Mutating a minibinder against ATP synthase subunit delta

The target was ATP synthase subunit delta from Bacteroidota, or possibly one domain of it. The site was a helical surface where aromatic and aliphatic side chains lay among charged and polar ones, and the binder was a helical miniprotein of 78 residues. Every structure and outcome here is an in silico prediction from a model of the interface, not a measurement.

Target sequence: MNEGKISVRYARAILNLAKNKGIEDAVYKEMFVLSDNLTHYAKDFKTAFAHPDITEENKKRLFKLAVGNTISSFTSQSIDFIVEKKRSSFMLRIALMYQTLYQIEHNIIISNVISAKELDKKTLDKIKAFASKTFDASVELVSTIDPDLIGGFILDIANQRLDASIKGKLNNIRKIVY

Starting binder: SEAERRREALREMQRRFGVPEEFVERLVEGFAAAREDPAGAEGVYRILRELARRHPEADDVVLLLEARVWRIVEELAQ

A model of the two together, with the target as the first chain:
């Protein structure tokens, strides 16, 4: 079986069930946290899952830890089902696919904001509002810190780049003088 | 510094998974010792056993931290 098809099948089923219960947004947030922790601590989780003494109950608990203390019963049961079906190795991909399917259905565009320092909430809200209006979509921002920027920010969205950094403005001045 | 980066990394793990504050510095020191000598891993296991005993709600993060000790010991054995 193609491993990509397995992840899509599980994610689609979970999303459809969550929609029927009216909790697909809460589950979306939980899937983001799950995937973020499995990625950020990938070496630790990989080592734990490979331990010779690991039990199914241990695997379930570790995945639920990766979602956090306020895990919904729905997501807890979804994790149990995936582990019981021996699909633990697909967990990260299932979580990422759920997010992708949710984003498609809700017209959500993910945009990367690159800045020298963390931007405050007011600035991020303005960037989000501008991008949402420009692309007629719900925009979610992902922040990246690049200390090499002098100031300002770069916005990568929908295959376009808006460079409002001081570094970019200096480069534009160079091009004009040519 | 490296010690500050390792402390901050463990504090981020604390925030995400709920490691009790009183154990953070002991774990930083314990992991540092384990990276120098595999015998130092015993010290970390003692800290984790105490953590699990005093904070049963943290038993899941103990499993993850035990995996980290295993990884460090395996890397030193290479």
């Amino acid at each position: 079986m193609n491993e990509g098809k397995i992840s899509v099948r599980y994610a689609r089923a979970i999303l459809n069930l969550a929609k029927n219960k009216g909790i697909e947004d809460a589950v979306y947030k939980e899937m983001f946290v799950l995937s973020d922790n499995l990625t950020h601590y990938a070496k630790d989780f990989k080592t734990a899952f490979a331990h010779p003494d690991i039990t199914e109950e241990n695997k379930k608990r570790l995945f639920k830890l990766a979602v956090g203390n306020t895990i919904s019963s729905f997501t807890s049961q979804s994790i149990d089902f995936i582990v019981e079906k021996k699909r633990s190795s697909f967990m990260l991909r299932i979580a990422l696919m759920y997010q992708t399917l949710y984003q498609i259905e809700h017209n959500i565009i993910i945009s990367n904001v690159i800045s020298a320092k963390e931007l405050d909430k007011k600035t991020l809200d303005k960037i989000k509002a501008f991008a949402s209006k420009t692309f007629d979509a719900s925009v979610e921002l992902v922040s990246t810190i690049d200390p090499d920027l002098i100031g300002g920010f770069i916005l990568d969205i929908a295959n376009q780049r808006l460079d409002a950094s001081i570094k970019g403005k200096l480069n534009n001045i160079r091009k004009i003088v040519y | 510094s490296e010690a500050e980066r390792r402390r901050e990394a463990l504090r981020e793990m604390q925030r995400r998974f709920g490691v009790p504050e009183e154990f953070v510095e002991r774990l930083v020191e314990g992991f540092a010792a384990a990276r120098e000598d595999p015998a130092g891993a015993e010290g970390v296991y003692r800290i984790l056993r105490e953590l699990a005993r005093r904070h049963p709600e943290a038993d899941d993060v103990v499993l993850l931290l035990e995996a980290r000790v295993w990884r460090i010991v395996e890397e030193l054995a290479q």

The starting binder met the target with two helices. From helix 1, M13, R16 and F17 gathered around target Y41. Along helix 4, D59 and D60 paired with target R61, L63, L64 and A67 supplied nonpolar packing, and R68 and R71 formed salt bridges with target D44. Each candidate was made from, and compared with, the best design so far, which I call the reference.

The first candidate carried R68Y in helix 4, and computed binding went down sharply. The arginine had lain against target D44 and paired with its negative charge. With tyrosine, the model could not place the binder reliably. Tyrosine can donate a hydrogen bond but has no positive charge, so the lost salt bridge was a likely cause.

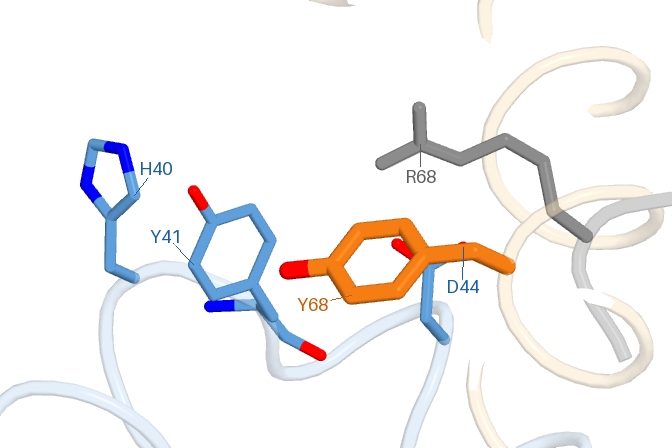
Binder R68Y is overlaid on the reference pose near target H40, Y41 and D44, with the old side chain gray, the new one orange and target residues blue. Dashes in these pictures mark polar contacts in a single prediction; a bond that most other predictions lack is treated as absent in the text.

Combining F17I in helix 1 with R71E in helix 4 was predicted to diminish binding greatly. F17 had rested against target N37, Y41, F45 and L65, while R71 touched target K43 and paired with D44. No dependable complex emerged. Isoleucine lacks the reach of an aromatic ring, and glutamate would put one acid beside another, so either mutation could have been responsible.

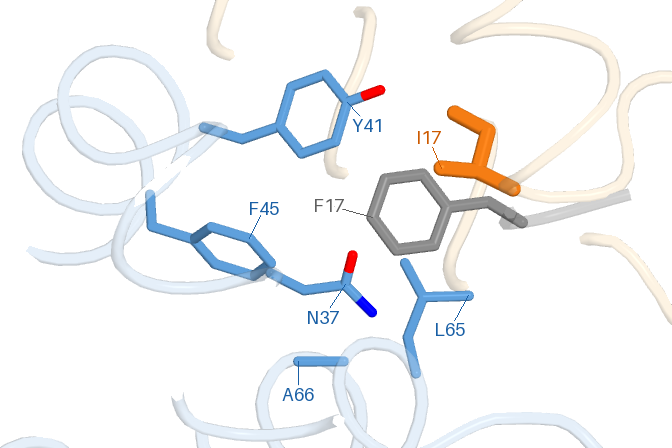
Binder F17I is overlaid on the reference pose among target N37, Y41, F45 and L65.

L64M with R71D, both in helix 4, also sent computed binding far down. L64 had sat against target D44, F45 and L65, and the candidate's docking was too uncertain to read. Methionine is still hydrophobic, though more flexible, whereas aspartate at 71 would be expected to repel target D44. The pairing left the effect of methionine alone unknown.

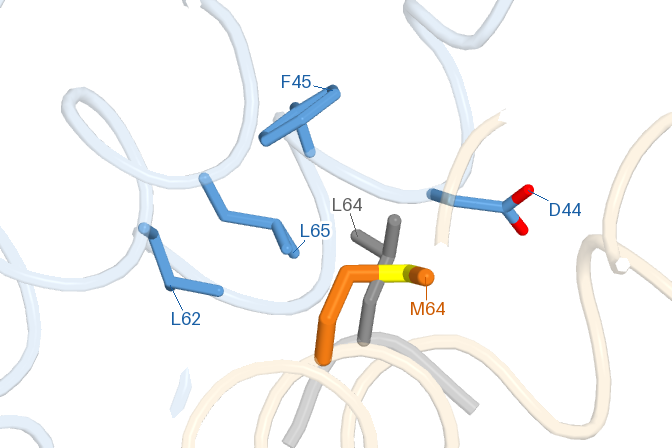
Binder L64M is overlaid on the reference pose beside target D44, F45, L62 and L65.

Next came E12Y in helix 1 with L63G in helix 4, and a large drop in predicted binding. E12 had only grazed target H40 and Y41, but L63 had packed against target N58 and L62. The model found no convincing arrangement. Glycine removes that packing and tends to loosen a helix, which made it a plausible suspect, although the tyrosine was never tried separately.

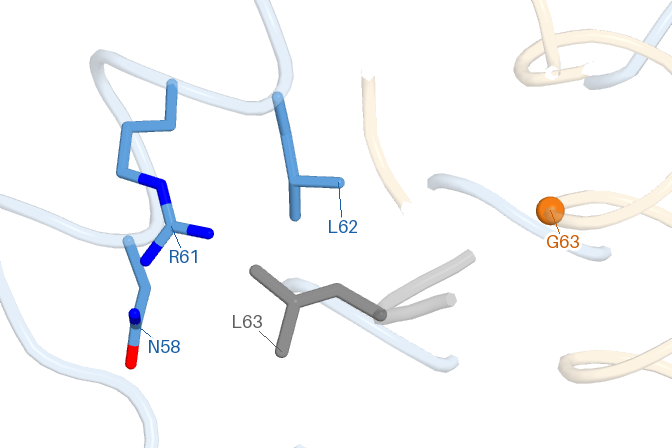
Binder L63G is overlaid on the reference pose near target N58, R61 and L62.

W70Y in helix 4 was predicted to boost binding greatly, and this candidate became the reference. Both tryptophan and tyrosine merely brushed target T47. Elsewhere, binder R16 stopped packing against target H40, and binder R71 came close to the similarly charged target K43. These contacts did not explain the gain. A smaller ring with a hydroxyl may simply have been easier to accommodate at the edge of the interface.

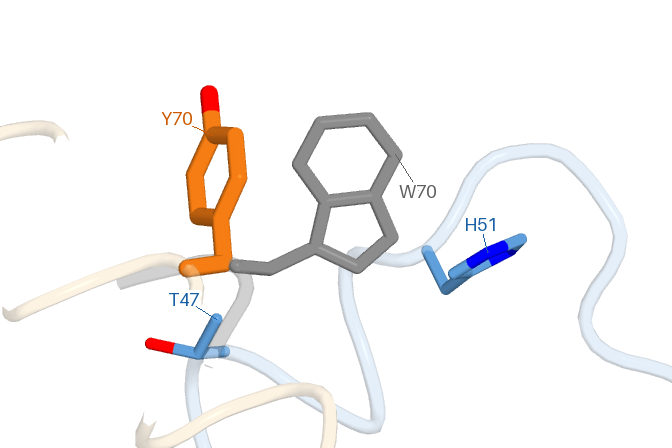
Binder W70Y is shown with target T47 and H51.

With Y70 carried forward, V61M in helix 4 made computed binding go down. Valine had been just within reach of target L65, and the longer methionine packed against it. The close approach of binder R71 to target K43 also disappeared. Both changes looked helpful, so the contacts did not account for the loss. Extra contact was evidently no guarantee of a better prediction.

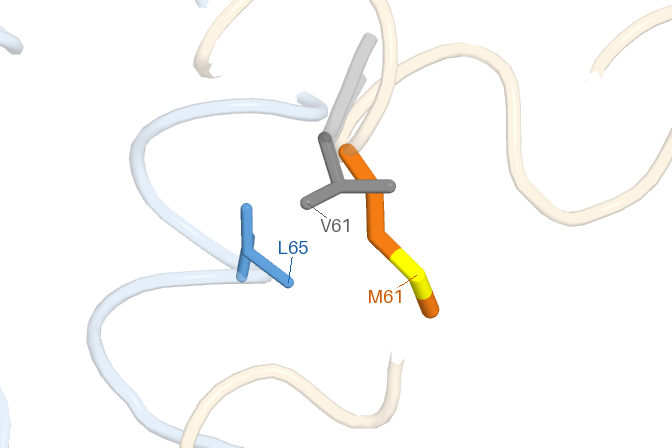
Binder V61M is shown next to target L65.

F17Y in helix 1 together with V61I in helix 4 lowered computed binding steeply. F17 had contacted target N37, Y41, F45 and L65, V61 had skimmed target L65, and the candidate had no trustworthy placement. Tyrosine's hydroxyl may have been costly to bury beside target F45 and L65. However, a larger residue at binder position 61 had already fared worse alone, so isoleucine could have contributed.

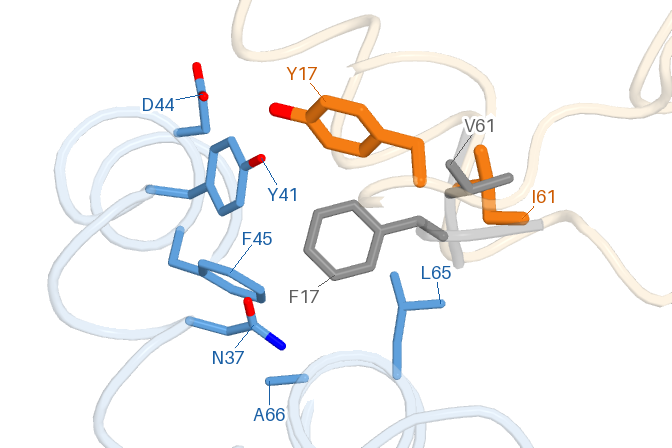
Binder F17Y and V61I are overlaid on the reference pose around target N37, Y41, F45 and L65.

For L63P in helix 4, the prediction was a severe loss of binding. Leucine had leaned on target N58 in the reference, and the proline version could not be docked with confidence. Proline lacks the backbone hydrogen bond donor that a helix relies on, so it probably disturbed the helix carrying most of the interface as well as removing a contact.

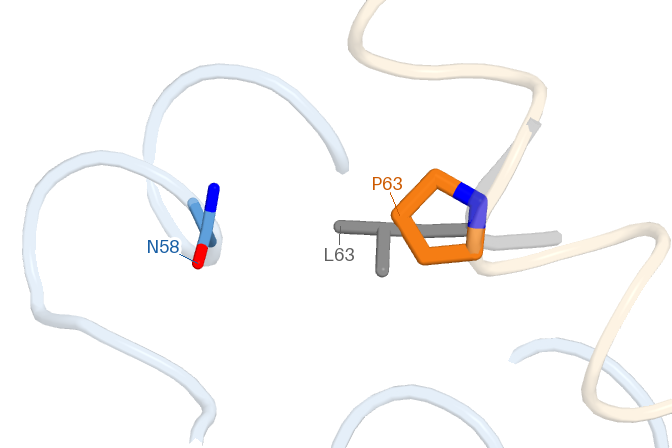
Binder L63P is overlaid on the reference pose beside target N58.

Computed binding fell a long way with R68L in helix 4. Arginine had provided packing and a salt bridge at target D44, and with leucine the binder's position became uncertain. An aromatic and an aliphatic replacement had now given the same result, suggesting that bulk at 68 could not stand in for a long, positively charged side chain.

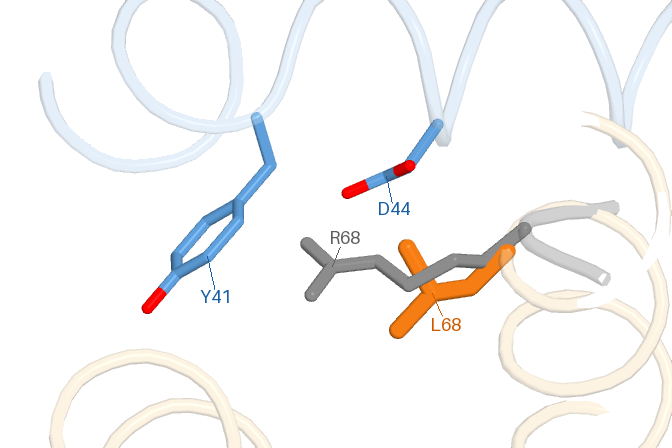
Binder R68L is shown with target Y41 and D44.

R16K in helix 1 plus R71L in helix 4 was predicted to diminish binding. Lysine preserved the hydrogen bond to target N37 and the packing against Y41. Leucine still touched target K43 and T47 but could not form the salt bridge to D44. Binder R68 also lost its packing against target D44, while binder Y70 settled onto target T47. Reduced engagement of that aspartate was a reasonable explanation, though a cost from lysine could not be excluded.

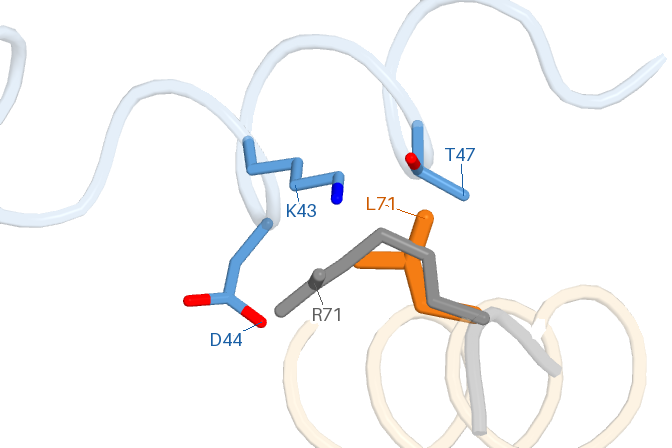
Binder R71L is shown with target K43, D44 and T47.

When F17V in helix 1 was paired with R71S in helix 4, computed binding plunged. Valine would cover much less of the patch around target Y41, F45 and L65 than phenylalanine had. Serine is short and neutral, where arginine had reached target K43, T47 and D44. No reliable pose remained, and with both contact helices altered, the loss could not be assigned to either.

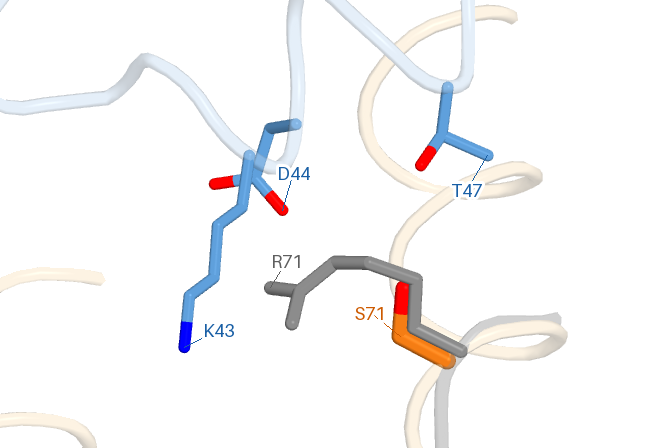
Binder R71S is overlaid on the reference pose near target K43, D44 and T47.

R16I, alone in helix 1, was predicted to diminish binding drastically. Arginine had hydrogen bonded to target N37 and lain against Y41, and the model could not settle on a complex with isoleucine. Lysine had kept both contacts earlier, so this position seemed to need a long side chain with a polar, probably positive, tip. The short, branched isoleucine offered neither feature.

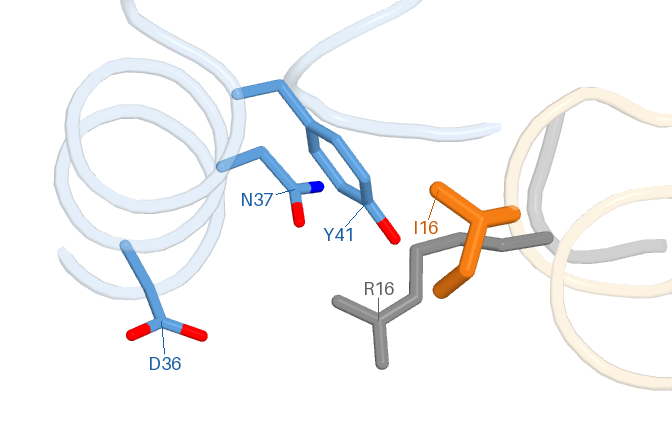
Binder R16I is shown with target D36, N37 and Y41.

With F23W in helix 2 and D59E in helix 4, computed binding went up, and both mutations joined Y70 in the reference. Position 23 had no consistent target contact before or after. D59 had been only marginally in touch with target R61 in the previous reference, whereas glutamate, one methylene longer, formed a salt bridge with it. The added reach may have helped, but so might an effect of tryptophan on the binder's own fold.

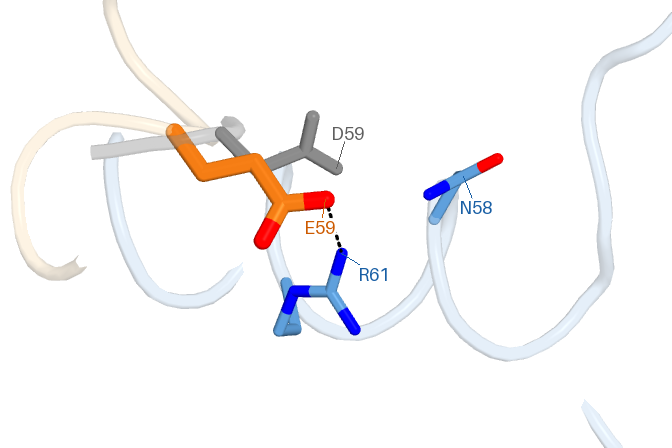
Binder D59E is shown with target N58 and R61.

E12R in helix 1 brought computed binding down. Glutamate and arginine each made only glancing contact with target Y41, so the contacts offered no explanation. One possibility was that reversing the charge unsettled a binder helix already rich in arginine.

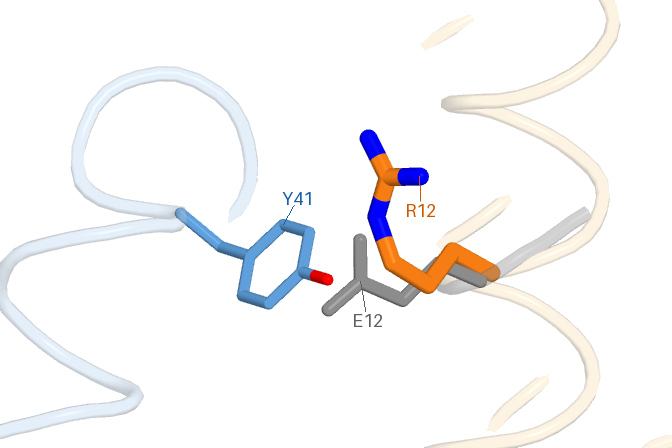
Binder E12R is shown beside target Y41.

At the neighboring position, M13F was predicted to diminish binding too. Methionine had touched both target Y41 and D44. Phenylalanine kept only the Y41 contact, although binder L64 gained one with target L62. A flexible chain may have followed this surface better than a rigid ring.

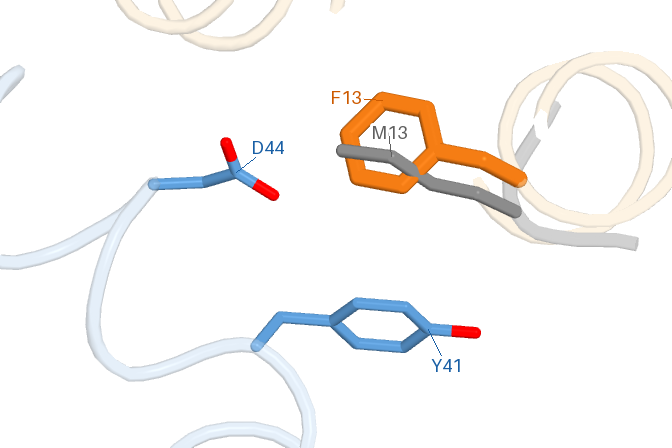
Binder M13F is shown with target Y41 and D44.

D60G in helix 4 raised computed binding and was carried into the reference. Aspartate had packed against target R61 and formed a salt bridge with it, while glycine only skimmed target R61, L62 and L65. Binder E59 also traded its salt bridge with target R61 for packing. In return, binder V61 came to rest on target L65, and binder L63 on target L62. Removing the side chain may have let the helix sit closer to these leucines, outweighing the lost charge pairs.

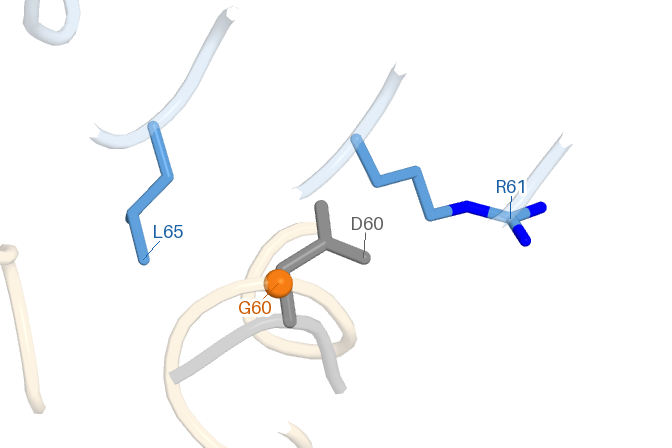
Binder D60G is shown with target R61 and L65.

L63E in helix 4 cut predicted binding heavily. Leucine had been packed against target N58 and L62, and glutamate left the binder without a credible placement. A carboxylate is a poor partner for a leucine surface. Together with the glycine and proline candidates, this suggested that position 63 called for a hydrophobic residue comfortable in a helix.

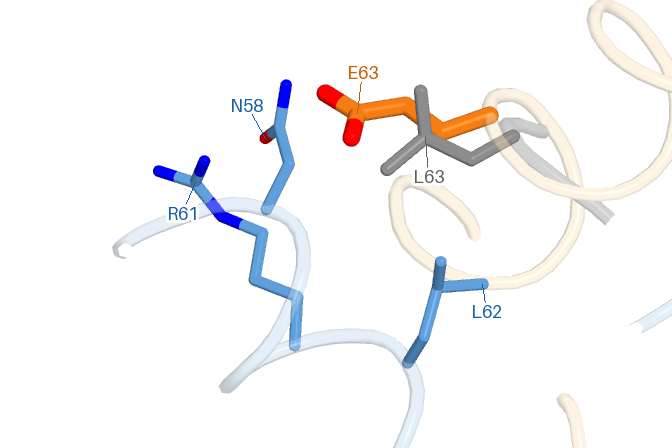
Binder L63E is overlaid on the reference pose near target N58, R61 and L62.

R71E in helix 4, this time alone, made computed binding go down dramatically. Arginine had packed against target K43 and T47 and paired with D44. The binder now adopted a different pose, in which glutamate had no lasting target contact. Although an acid might have seemed a good partner for target K43, losing the attraction to D44 and introducing repulsion apparently mattered more.

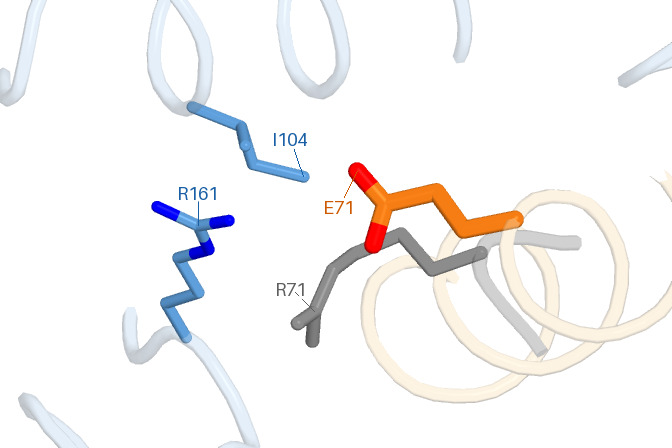
Binder R71E is shown with target I104 and R161, with the reference binder overlaid on the candidate's pose.

The best design overall was the D60G candidate, which carried F23W, D59E, D60G and W70Y. Its computed binding was far above that of the starting design, and its interface was predicted with confidence.

Final binder: SEAERRREALREMQRRFGVPEEWVERLVEGFAAAREDPAGAEGVYRILRELARRHPEAEGVVLLLEARVYRIVEELAQ

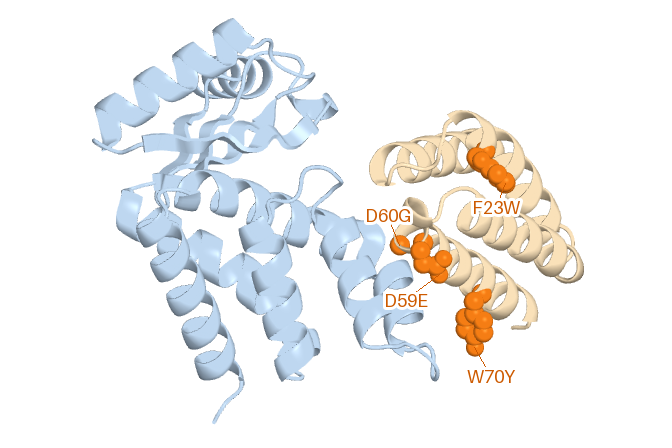
The whole final complex is shown with the target pale blue, the binder pale orange and the side chains that differ from the start as orange spheres.

For this target, the predictions favored a hydrophobic center with specific polar partners around it. In the center, binder F17 and L64 shared target F45 and L65, binder L63 covered target N58 and L62, and the small binder A67 fitted against target T47 and A48. Leucine at 63 had direct support from single mutations. The case for phenylalanine at 17 and leucine at 64 rested on contacts and paired mutations, and A67 was never varied. Around that center, the predictions favored arginines at binder positions 68 and 71 facing target D44, a long hydrogen bond donor at 16 for target N37, and flexible methionine at 13 against target Y41.

At the binder's margins, they preferred tyrosine to tryptophan at 70, glycine to aspartate at 60, and glutamate at 59 introduced together with tryptophan at 23. They argued against acids at 71, neutral replacements for the arginines at 16, 68 and probably 71, and proline, glutamate or probably glycine at 63. Smaller predicted penalties came with arginine at 12, phenylalanine at 13 and methionine at 61. The salt bridges to target R61 appeared dispensable when packing took their place, while those to target D44 were the ones the predictions favored keeping.